Acyl carrier protein from Bdellovibrionota, a small helical protein that carries growing acyl chains between enzymes, sets a mixed problem for an antibody. The site combines a strongly acidic helical surface with a narrow greasy strip, so a binder must supply positive charge and oily surface, each in the right place. Every structure and every binding outcome described here is computed; nothing has been measured.

The target sequence is: MVQEELISKINVTLSEEFELPIEKLTSEAHLVDDLGLDSLDAVDMLVHIEDELGMKLDVEKVQHARTLGDIYKLIGEVSSDSN

The binder is an antibody Fv, and its starting heavy (H:) and light (L:) chains are: VH: EVKLEESGGGLVQPGGSMKLSCVASGFDLDDYHMNWVRQSPEKGLEWVAEISTGTYRSVTYYAESVKGRFTISSDKSKRSVYLQMNNLRAEDTGIYFCSLQTKLGFYWGQGTLVTVSS VL: QAVVTQESALTTSPGETVTLTCRSSTGAVTGFGLVNWVQEKPDHLFTGLIGGTSNRMPGVPARFSGSLIGDKAALTITGAQTDDEAIYFCALRLLPYTVFGGGTKLTVL

Modelled complex:
């Protein structure tokens, strides 16, 4: 799966689960300040992304993510390691 | 109205096992964040475990003091959350609460007493 | 690992304003941590008061308010009542954990 396809899947998932306009979902968007997401949302996001993409994410790395781009990077790292 | 009711506590010897149950009502069980929290005189309130459930799957987290010995699980059809406790120790003694976390705050049950004594 | 610290005890009088604080060993408390305040009364009766830093739970009196002050979370009781005598806990989500403070015993005399 190419990185653009991963990003598209992630953004559709986030738009649906959190009722966020797709146009706000950019690499530069701050999870808290721009998207209004908190640590309860972070766990919800993690669960839905893992289910959609069939992978396991390190929740401690999610805890430290500041932007949506940080989430894309984290998912890209796990995806490149999968078989 | 959110209602949480714990059960299954009692007296158990060190090294024994016990399973706690929590029956939940008054909210949708599609997406939820449920916790077990315990209270003891020595340690106050101590978070034990979380199960956070989405539409398709759930994730679980554990306090380091119980990891490998305790398992949190849920059964949506029975509106229930469970805590399987194995290899119990004296320091596990306390009142165990089922708690629902929402963006508005924590809802609490009445607690069930677990006593681990030789 | 992470430690959440609260005043062990505070004393106030009816009608006074009192503020309880909640500090994290990991750094400044932010809205991401989803600050919760919980009241304990005898016998082990726990009631949620505040979630998401400042949201009052249903039925919680308006004299209770939550905020962030500097690097700490705060619970303010404006016009304390004798019935507010209780132990107050804060909790922070510091993934993968939820961490409770040691609790503040509030005495109202």
């Amino acid at each position: 799966m190419v990185q653009e396809e991963l990003i598209s899947k992630i953004n559709v998932t986030l738009s649906e689960e959190f009722e966020l306009p797709i146009e706000k979902l950019t690499s530069e968007a701050h999870l808290v300040d721009d998207l209004g997401l908190d640590s309860l949302d972070a766990v919800d996001m993690l669960v839905h992304i893992e289910d959609e993409l069939g992978m396991k994410l390190d929740v401690e790395k999610v805890q430290h993510a500041r932007t949506l781009g940080d989430i894309y990077k984290l998912i890209g790292e796990v995806s490149s390691d999968s078989n | 109205e959110v209602k949480l009711e714990e059960s299954g506590g009692g007296l158990v010897q060190p090294g024994g096992s016990m399973k706690l149950s929590c029956v939940a009502s008054g909210f949708d069980l599609d997406d939820y964040h449920m916790n077990w929290v315990r209270q003891s005189p020595e340690k106050g309130l101590e978070w034990v475990a979380e199960i956070s459930t989405g539409t398709y799957r759930s994730v679980t987290y554990y306090a380091e003091s119980v990891k490998g010995r305790f398992t949190i699980s849920s059964d949506k059809s029975k509106r229930s959350v469970y805590l399987q406790m194995n290899n119990l120790r004296a320091e596990d003694t306390g009142i165990y609460f089922c708690s629902l976390q929402t963006k508005l705050g924590f809802y609490w049950g009445q607690g069930t007493l677990v006593t681990v004594s030789s | 690992q992470a430690v959440v610290t609260q005043e062990s005890a505070l004393t106030t009088s009816p009608g006074e304003t009192v503020t309880l604080t909640c500090r994290s060993s990991t750094g400044a408390v932010t809205g991401f941590g989803l600050v919760n305040w919980v009241q304990e009364k005898p016998d082990h009766l726990f009631t949620g008061l505040i979630g998401g830093t400042s949201n009052r739970m249903p039925g919680v009196p308006a004299r209770f308010s939550g905020s962030l002050i500097g690097d700490k979370a705060a619970l303010t009781i404006t016009g304390a009542q004798t019935d507010d005598e209780a132990i107050y806990f804060c909790a922070l989500r510091l993934l993968p954990y939820t961490v409770f403070g040691g609790g503040t015993k509030l005495t109202v005399l």

Residues are numbered sequentially along each chain; those without a prefix belong to the target. The acids include D38, D41, D44, E50, D51 and E52, and the greasy strip includes L40, V43, V47, V59 and V62. In the starting model, H:K103 forms salt bridges with D38 and D41, H:R57 forms one with E50, and H:H33 hydrogen-bonds to D44. On the light chain, L:F32 and L:L95 cover the greasy part and S39. H:D31 lies near E17, an unfavorable pairing of like charges.

With L:R93M and L:L95T introduced, the predicted affinity of the binder for the target falls. Both positions are in CDR-L3. L:M93 still covers S39 and L40, but L:T95 loses the contacts that L:L95 makes with V59 and Q63 side chains, keeping V43 and adding A42. A likely reason is that threonine, smaller and more polar than leucine, fills this greasy area less well. Neither replacement is kept.

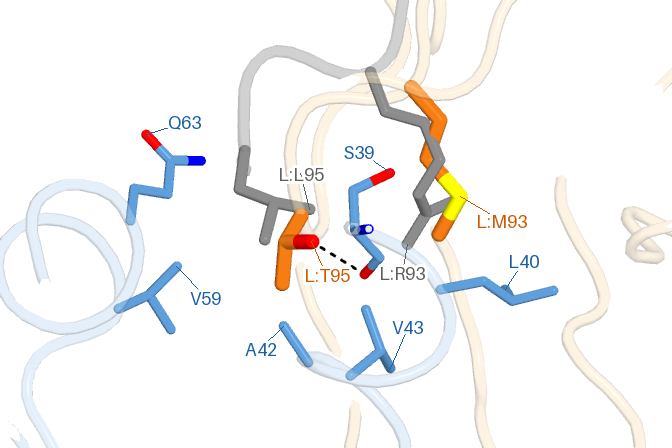
L:R93M and L:L95T, with the old side chains in gray, the new ones in orange and target residues including S39, L40, V43, V59 and Q63 in blue. These views use one predicted model apiece and draw its polar contacts as dashes; some don't hold up in repeat predictions, and the text doesn't count them.

L:L34W and L:L94T leave the predicted hold of the binder on the target looser than in the working design, which is still the starting one. L:W34, in CDR-L1, touches the same D38 and L40 as the leucine did, and L:T94 remains marginal beside Q63. The changes are in the neighbors: L:F32 loses its backbone hydrogen bond to S39, and L:R93 no longer covers L40. The larger ring may disturb its surroundings without adding contact of its own.

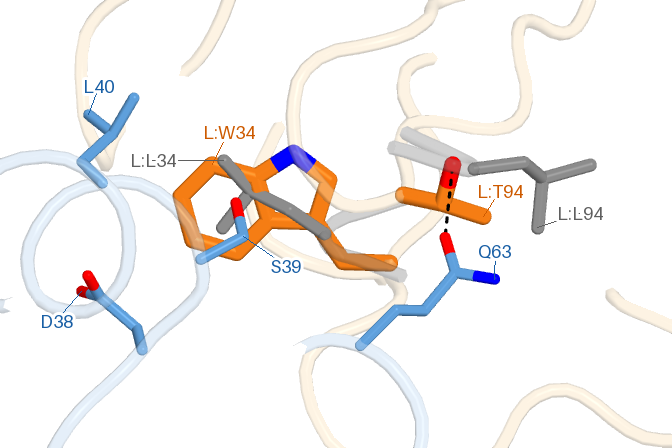
L:L34W and L:L94T near D38, S39, L40 and Q63, with the old binder laid onto the new pose.

The predicted effect of L:L34E and L:L95R on binding is strongly negative. The model gives no dependable placement for this variant, so only the lost environment can be described. L:L34 sits against D38 and L40, and L:L95 against S39, V43, V59 and Q63. Plausibly, the glutamate brings negative charge towards D38 while the arginine puts a charge among greasy residues. The two effects cannot be separated, and the starting design stands.

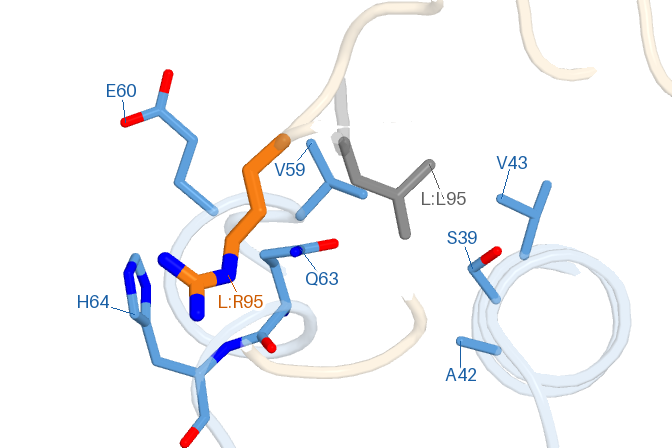
L:L95R, laid onto the earlier design's pose, near S39, V43, V59 and Q63.

If H:Y56R and L:G33T are introduced into the binder, binding to the target is predicted to improve. In CDR-H2, H:Y56 only rests against D51; H:R56 keeps that contact and adds salt bridges with D51 and E52. In CDR-L1, L:T33 touches S39 as lightly as the glycine did. The new positive charge facing two acids is the likelier source of the gain, though the pair is untested separately. Both replacements enter the working design.

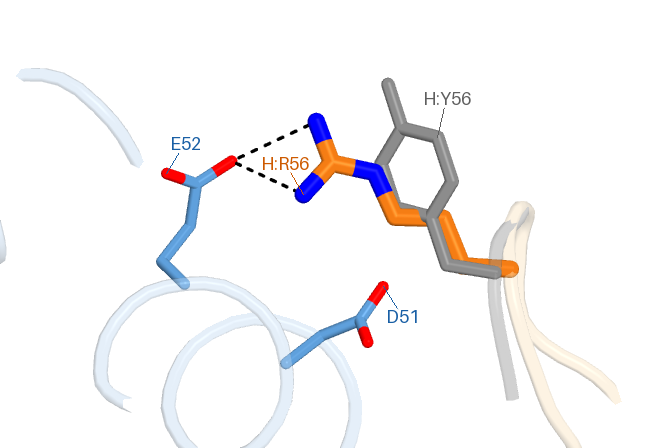
H:Y56R beside the target acids D51 and E52.

After H:R56K, L:G31T and L:F32L, the predicted affinity for the target is much lower. No reliable pose is available for the new side chains. In the working design, H:R56 bridges D51 and E52, L:G31 lies lightly beside V32 and D38, and L:F32 spans V32, D38, S39, A42 and Q63. Leucine has no aromatic ring to cover that span, which may contribute, but the three replacements share the loss. All are dropped.

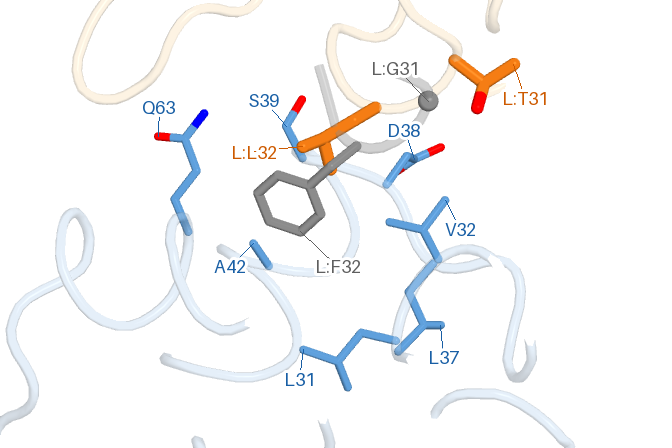
L:F32L and L:G31T near L31, V32, L37, D38, S39, A42 and Q63.

With H:S52A and L:F32W, this binder is predicted to grip the target better. H:A52, in CDR-H2, stays at the edge of V43, much as the serine did. L:W32 retains the contacts of the phenylalanine, extends to L31 and L37, and gives a side-chain hydrogen bond to the backbone of Q63. The broader aromatic surface is a reasonable explanation, although H:S52A is not isolated. Both replacements are carried forward.

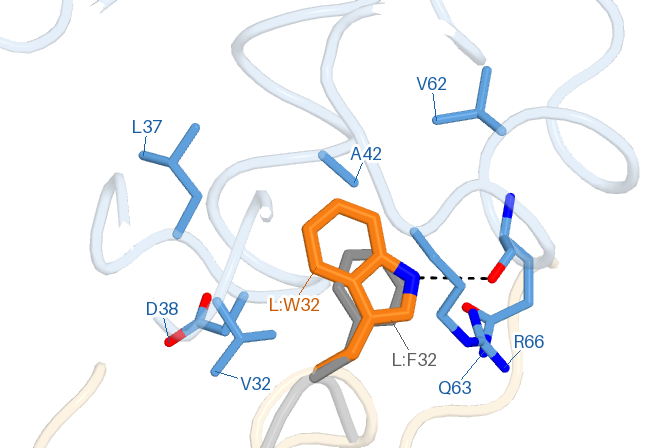
L:F32W near V32, L37, D38, A42, V62 and Q63.

With H:G54T and L:P96S introduced, the predicted affinity of the binder for the target holds about steady. H:G54, in CDR-H2, has no lasting contact with the target, whereas H:T54 reaches D44 and V47. In CDR-L3, L:P96 rests against V59 and E60, and L:S96 merely skims V59. The gain on one side and the loss on the other may offset each other. The working design stays unchanged.

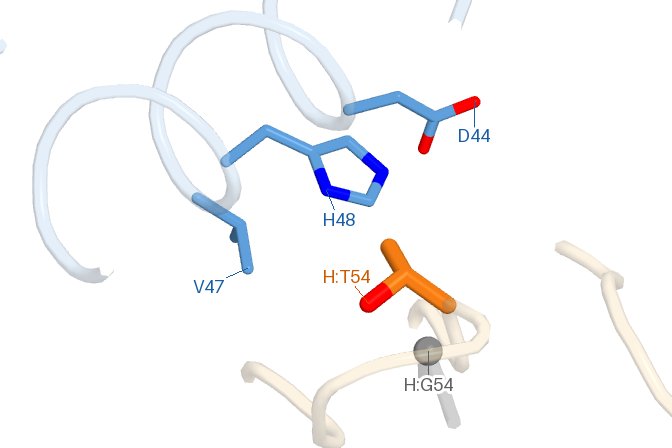
H:G54T near D44, V47 and H48.

H:T55S and L:L95I leave the predicted hold of the binder on the target looser than in the working design. H:55 has no steady contact with either side chain. L:I95 leaves S39 and V43, keeps V59 and Q63, and reaches V62; its backbone hydrogen bond to Q63 persists. One greasy side chain has replaced another of equal size, and the contacts do not clearly explain the drop. Neither replacement is kept.

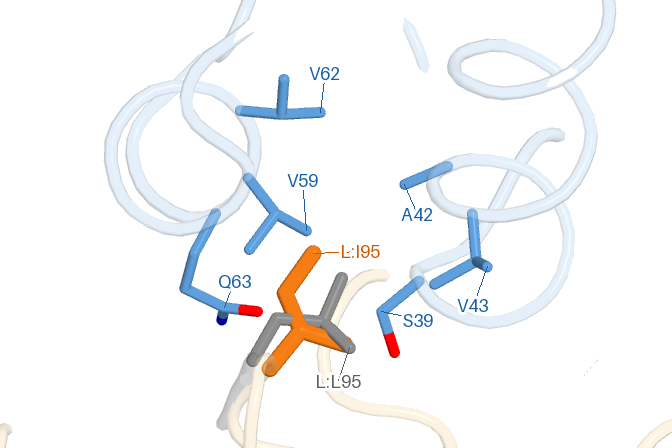
L:L95I near S39, A42, V43, V59, V62 and Q63.

The predicted effect of L:R93K, L:L95I and L:P96S on binding is close to neutral. L:K93 keeps a backbone hydrogen bond to S39 but gives up the arginine's side-chain contacts with S39 and L40. L:I95 covers A42, V59, V62 and Q63, and L:S96 again only grazes V59. L:W32 meanwhile gains a hydrogen bond to the backbone of V62. Losses and gains may roughly balance, and the working design is retained.

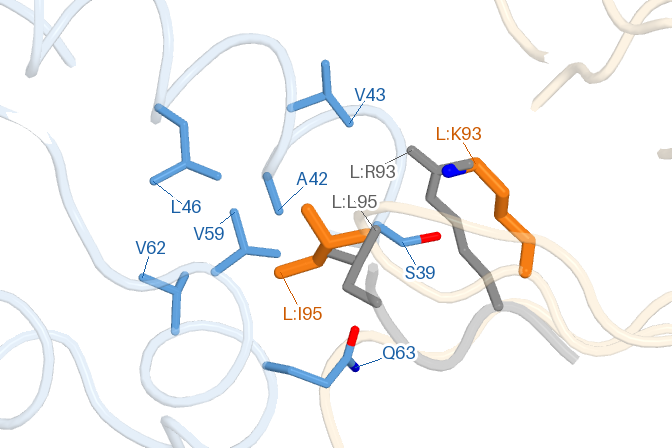
L:L95I and L:R93K near S39, A42, V59, V62 and Q63.

If H:R57Y, H:V59L and H:K103R are introduced into the binder, binding to the target is predicted to weaken. H:Y57 still touches E50 and D51 but loses the arginine's salt bridges with both. H:L59 covers V47 and adds L46, while H:R103 preserves the salt bridges with D38 and D41. Losing a positive charge opposite two acids is the most evident cost, though the trio was tried only together. The working design keeps its original residues.

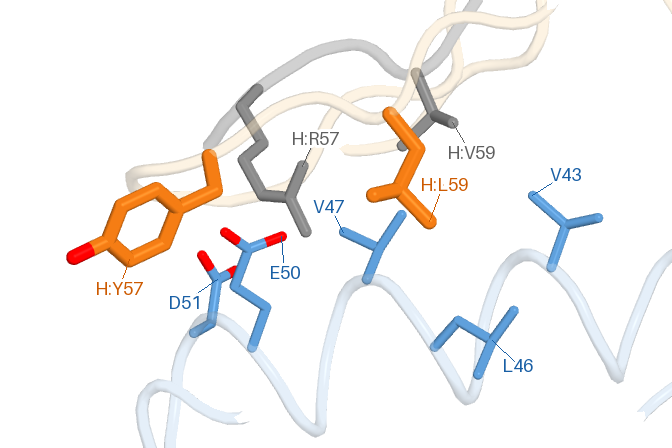
H:R57Y and H:V59L near V43, L46, V47, E50 and D51.

After H:S58G and L:W32L, the predicted affinity for the target is far lower. H:S58 has no steady contact to lose. L:W32, by contrast, covers a wide patch from L31 to Q63 and hydrogen-bonds to the backbone of Q63. The variant has no trustworthy pose, so its new contacts are unknown; the loss of a large aromatic surface is a plausible cause. Both replacements are set aside.

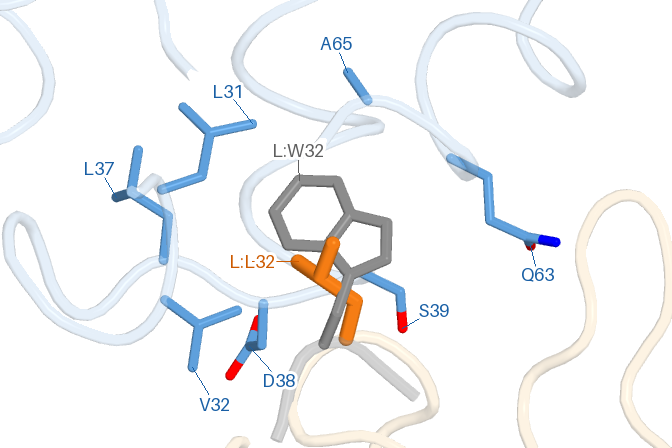
L:W32L near L31, V32, L37, D38, S39 and Q63.

With L:W32I and L:R93T, this binder is predicted to grip the target far worse. L:I32 keeps V32, D38 and the backbone hydrogen bonds to S39, but loses L31, L37, A42 and Q63. L:T93 only brushes S39, where the arginine also covers L40. Both new side chains are smaller and leave more of the target uncovered, which fits the large drop without dividing it between them. The working design is unchanged.

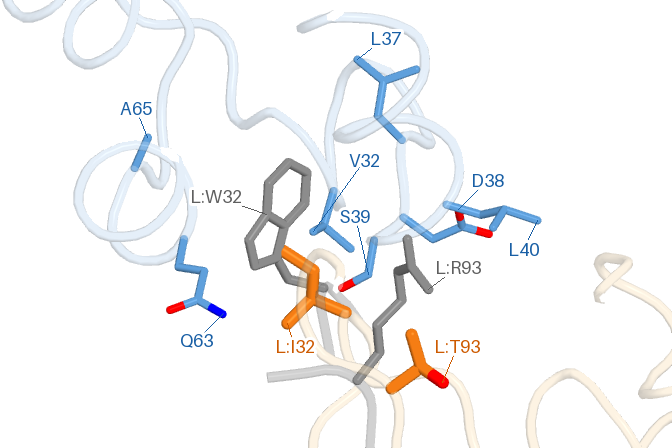
L:W32I and L:R93T near V32, L37, D38, S39, L40 and Q63.

With H:T53V, H:G54T and L:L95I introduced, the predicted affinity of the binder for the target rises. H:V53 makes no steady contact, just like the threonine before it. H:T54 settles against D44, and L:I95 lies against V62 and Q63, having left S39, V43 and V59. H:R56 also gains contact with H48 and a salt bridge with E52. That added charge pairing may help, but the credit belongs to the set. All three replacements join the working design.

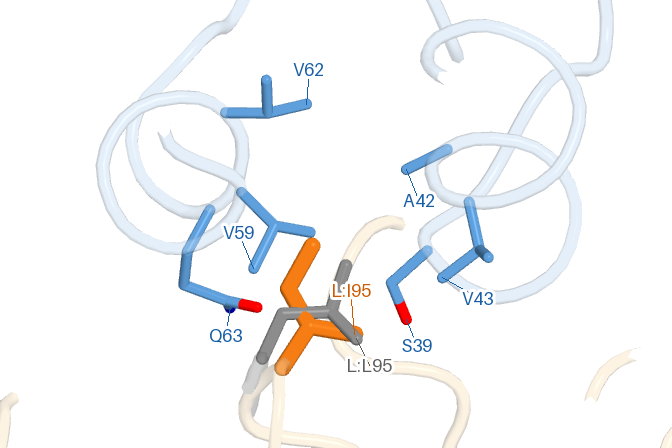
L:L95I near S39, A42, V43, V59, V62 and Q63.

H:K103Y and L:G31W leave the predicted hold of the binder on the target far looser than in the working design. H:K103, in CDR-H3, forms salt bridges with D38 and D41 and hydrogen-bonds to the backbone of G36. Tyrosine carries no positive charge to replace those bridges, a likely part of the loss. L:W31 puts bulk where glycine lies close to V32 and D38, but without a dependable pose its share is unclear. Neither is kept.

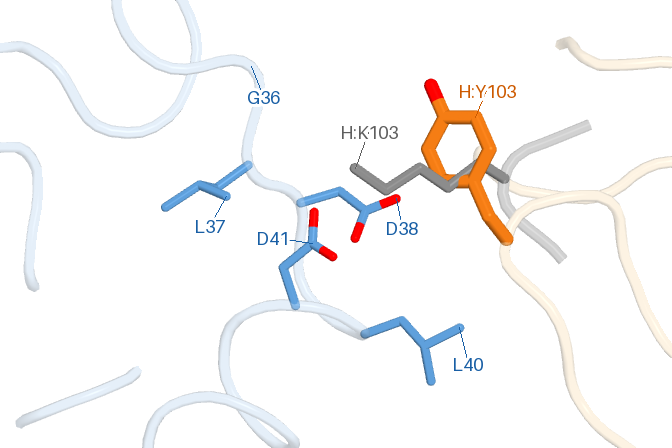
H:K103Y near G36, L37, D38, L40 and D41.

The predicted effect of H:D31K, H:T55S and L:L94Y on binding is about neutral. H:K31, in CDR-H1, turns a like-charge clash with E17 into a salt bridge, H:S55 hydrogen-bonds to H48, and L:Y94 rests against Q63. Elsewhere, H:V59 leaves V47, and L:W32 loses its hydrogen bonds to the backbones of V62 and Q63. These losses may cancel the new contacts. The working design goes on without the three replacements.

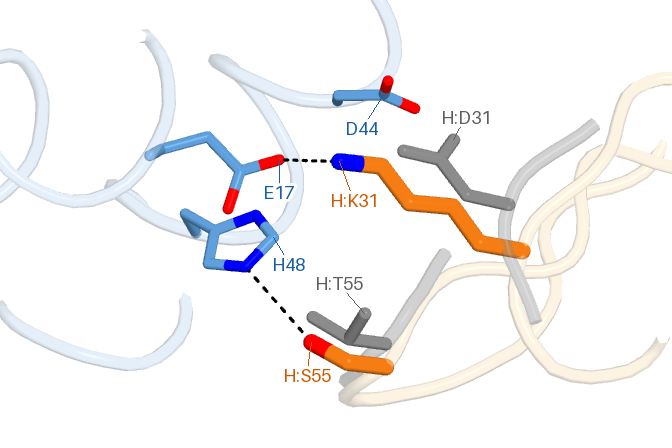
H:D31K and H:T55S near E17, D44 and H48.

If L:L94Y and L:P96S are introduced into the binder, binding to the target is predicted to improve. L:Y94 lies against Q63, which the leucine hardly reaches, while L:S96 gives up E60 and most of V59. L:I95 also gains A42, and L:L34 gains a backbone hydrogen bond to S39. The larger aromatic side chain at L:94 may account for part of the gain, but the pair is not separated. Both replacements are adopted.

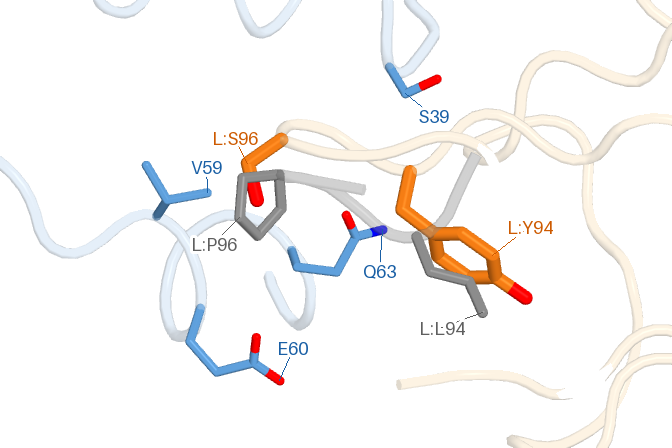
L:L94Y and L:P96S near S39, V59, E60 and Q63.

This last working design is the best overall, and its predicted affinity is far higher than that of the start. It carries H:S52A, H:T53V, H:G54T, H:Y56R, L:F32W, L:G33T, L:L94Y, L:L95I and L:P96S.

The final heavy and light chains are: VH: EVKLEESGGGLVQPGGSMKLSCVASGFDLDDYHMNWVRQSPEKGLEWVAEIAVTTRRSVTYYAESVKGRFTISSDKSKRSVYLQMNNLRAEDTGIYFCSLQTKLGFYWGQGTLVTVSS VL: QAVVTQESALTTSPGETVTLTCRSSTGAVTGWTLVNWVQEKPDHLFTGLIGGTSNRMPGVPARFSGSLIGDKAALTITGAQTDDEAIYFCALRYISYTVFGGGTKLTVL

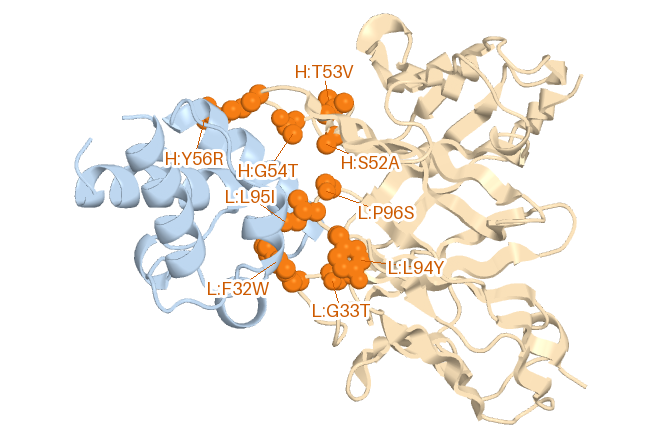
The whole final complex, with the target in pale blue, the binder in pale orange and the side chains that differ from the start as orange spheres.

The predictions favor a binder that meets the acids with positive charge and the greasy strip with broad, uncharged side chains. On the heavy chain, H:K103 answers D38 and D41, while H:R56 and H:R57 answer E50, D51 and E52. Tyrosine at H:103 or H:57 appears only in weaker sets. Arginine at H:103 keeps the salt bridges, yet it too was tried only in a weaker set, so lysine is the safer choice. Charge matching is not sufficient in itself: H:D31K gains a salt bridge with E17 without a net benefit in its set.

On the light chain, L:32 calls for a large aromatic residue. Tryptophan arrives with a gain, whereas each set with leucine or isoleucine there is far worse. L:95 favors a greasy side chain; threonine and arginine accompany losses, and isoleucine gives mixed results that depend on its companions. L:34 is best left as leucine, since tryptophan and glutamate both come with losses. At L:93, arginine is the safest choice: lysine is tolerated in one set, while methionine and threonine fall in weaker ones. Tyrosine at L:94 is neutral in one set and part of a gain in another, and serine at L:96 is tolerated throughout.

The main things to avoid are negative charge near D38, charge in the greasy area around L:95, and loss of the broad aromatic surface at L:32. Replacing L:G31 also looks risky, though both attempts came alongside other disruptive changes. Since most replacements were tried in groups, these preferences are best tested one at a time.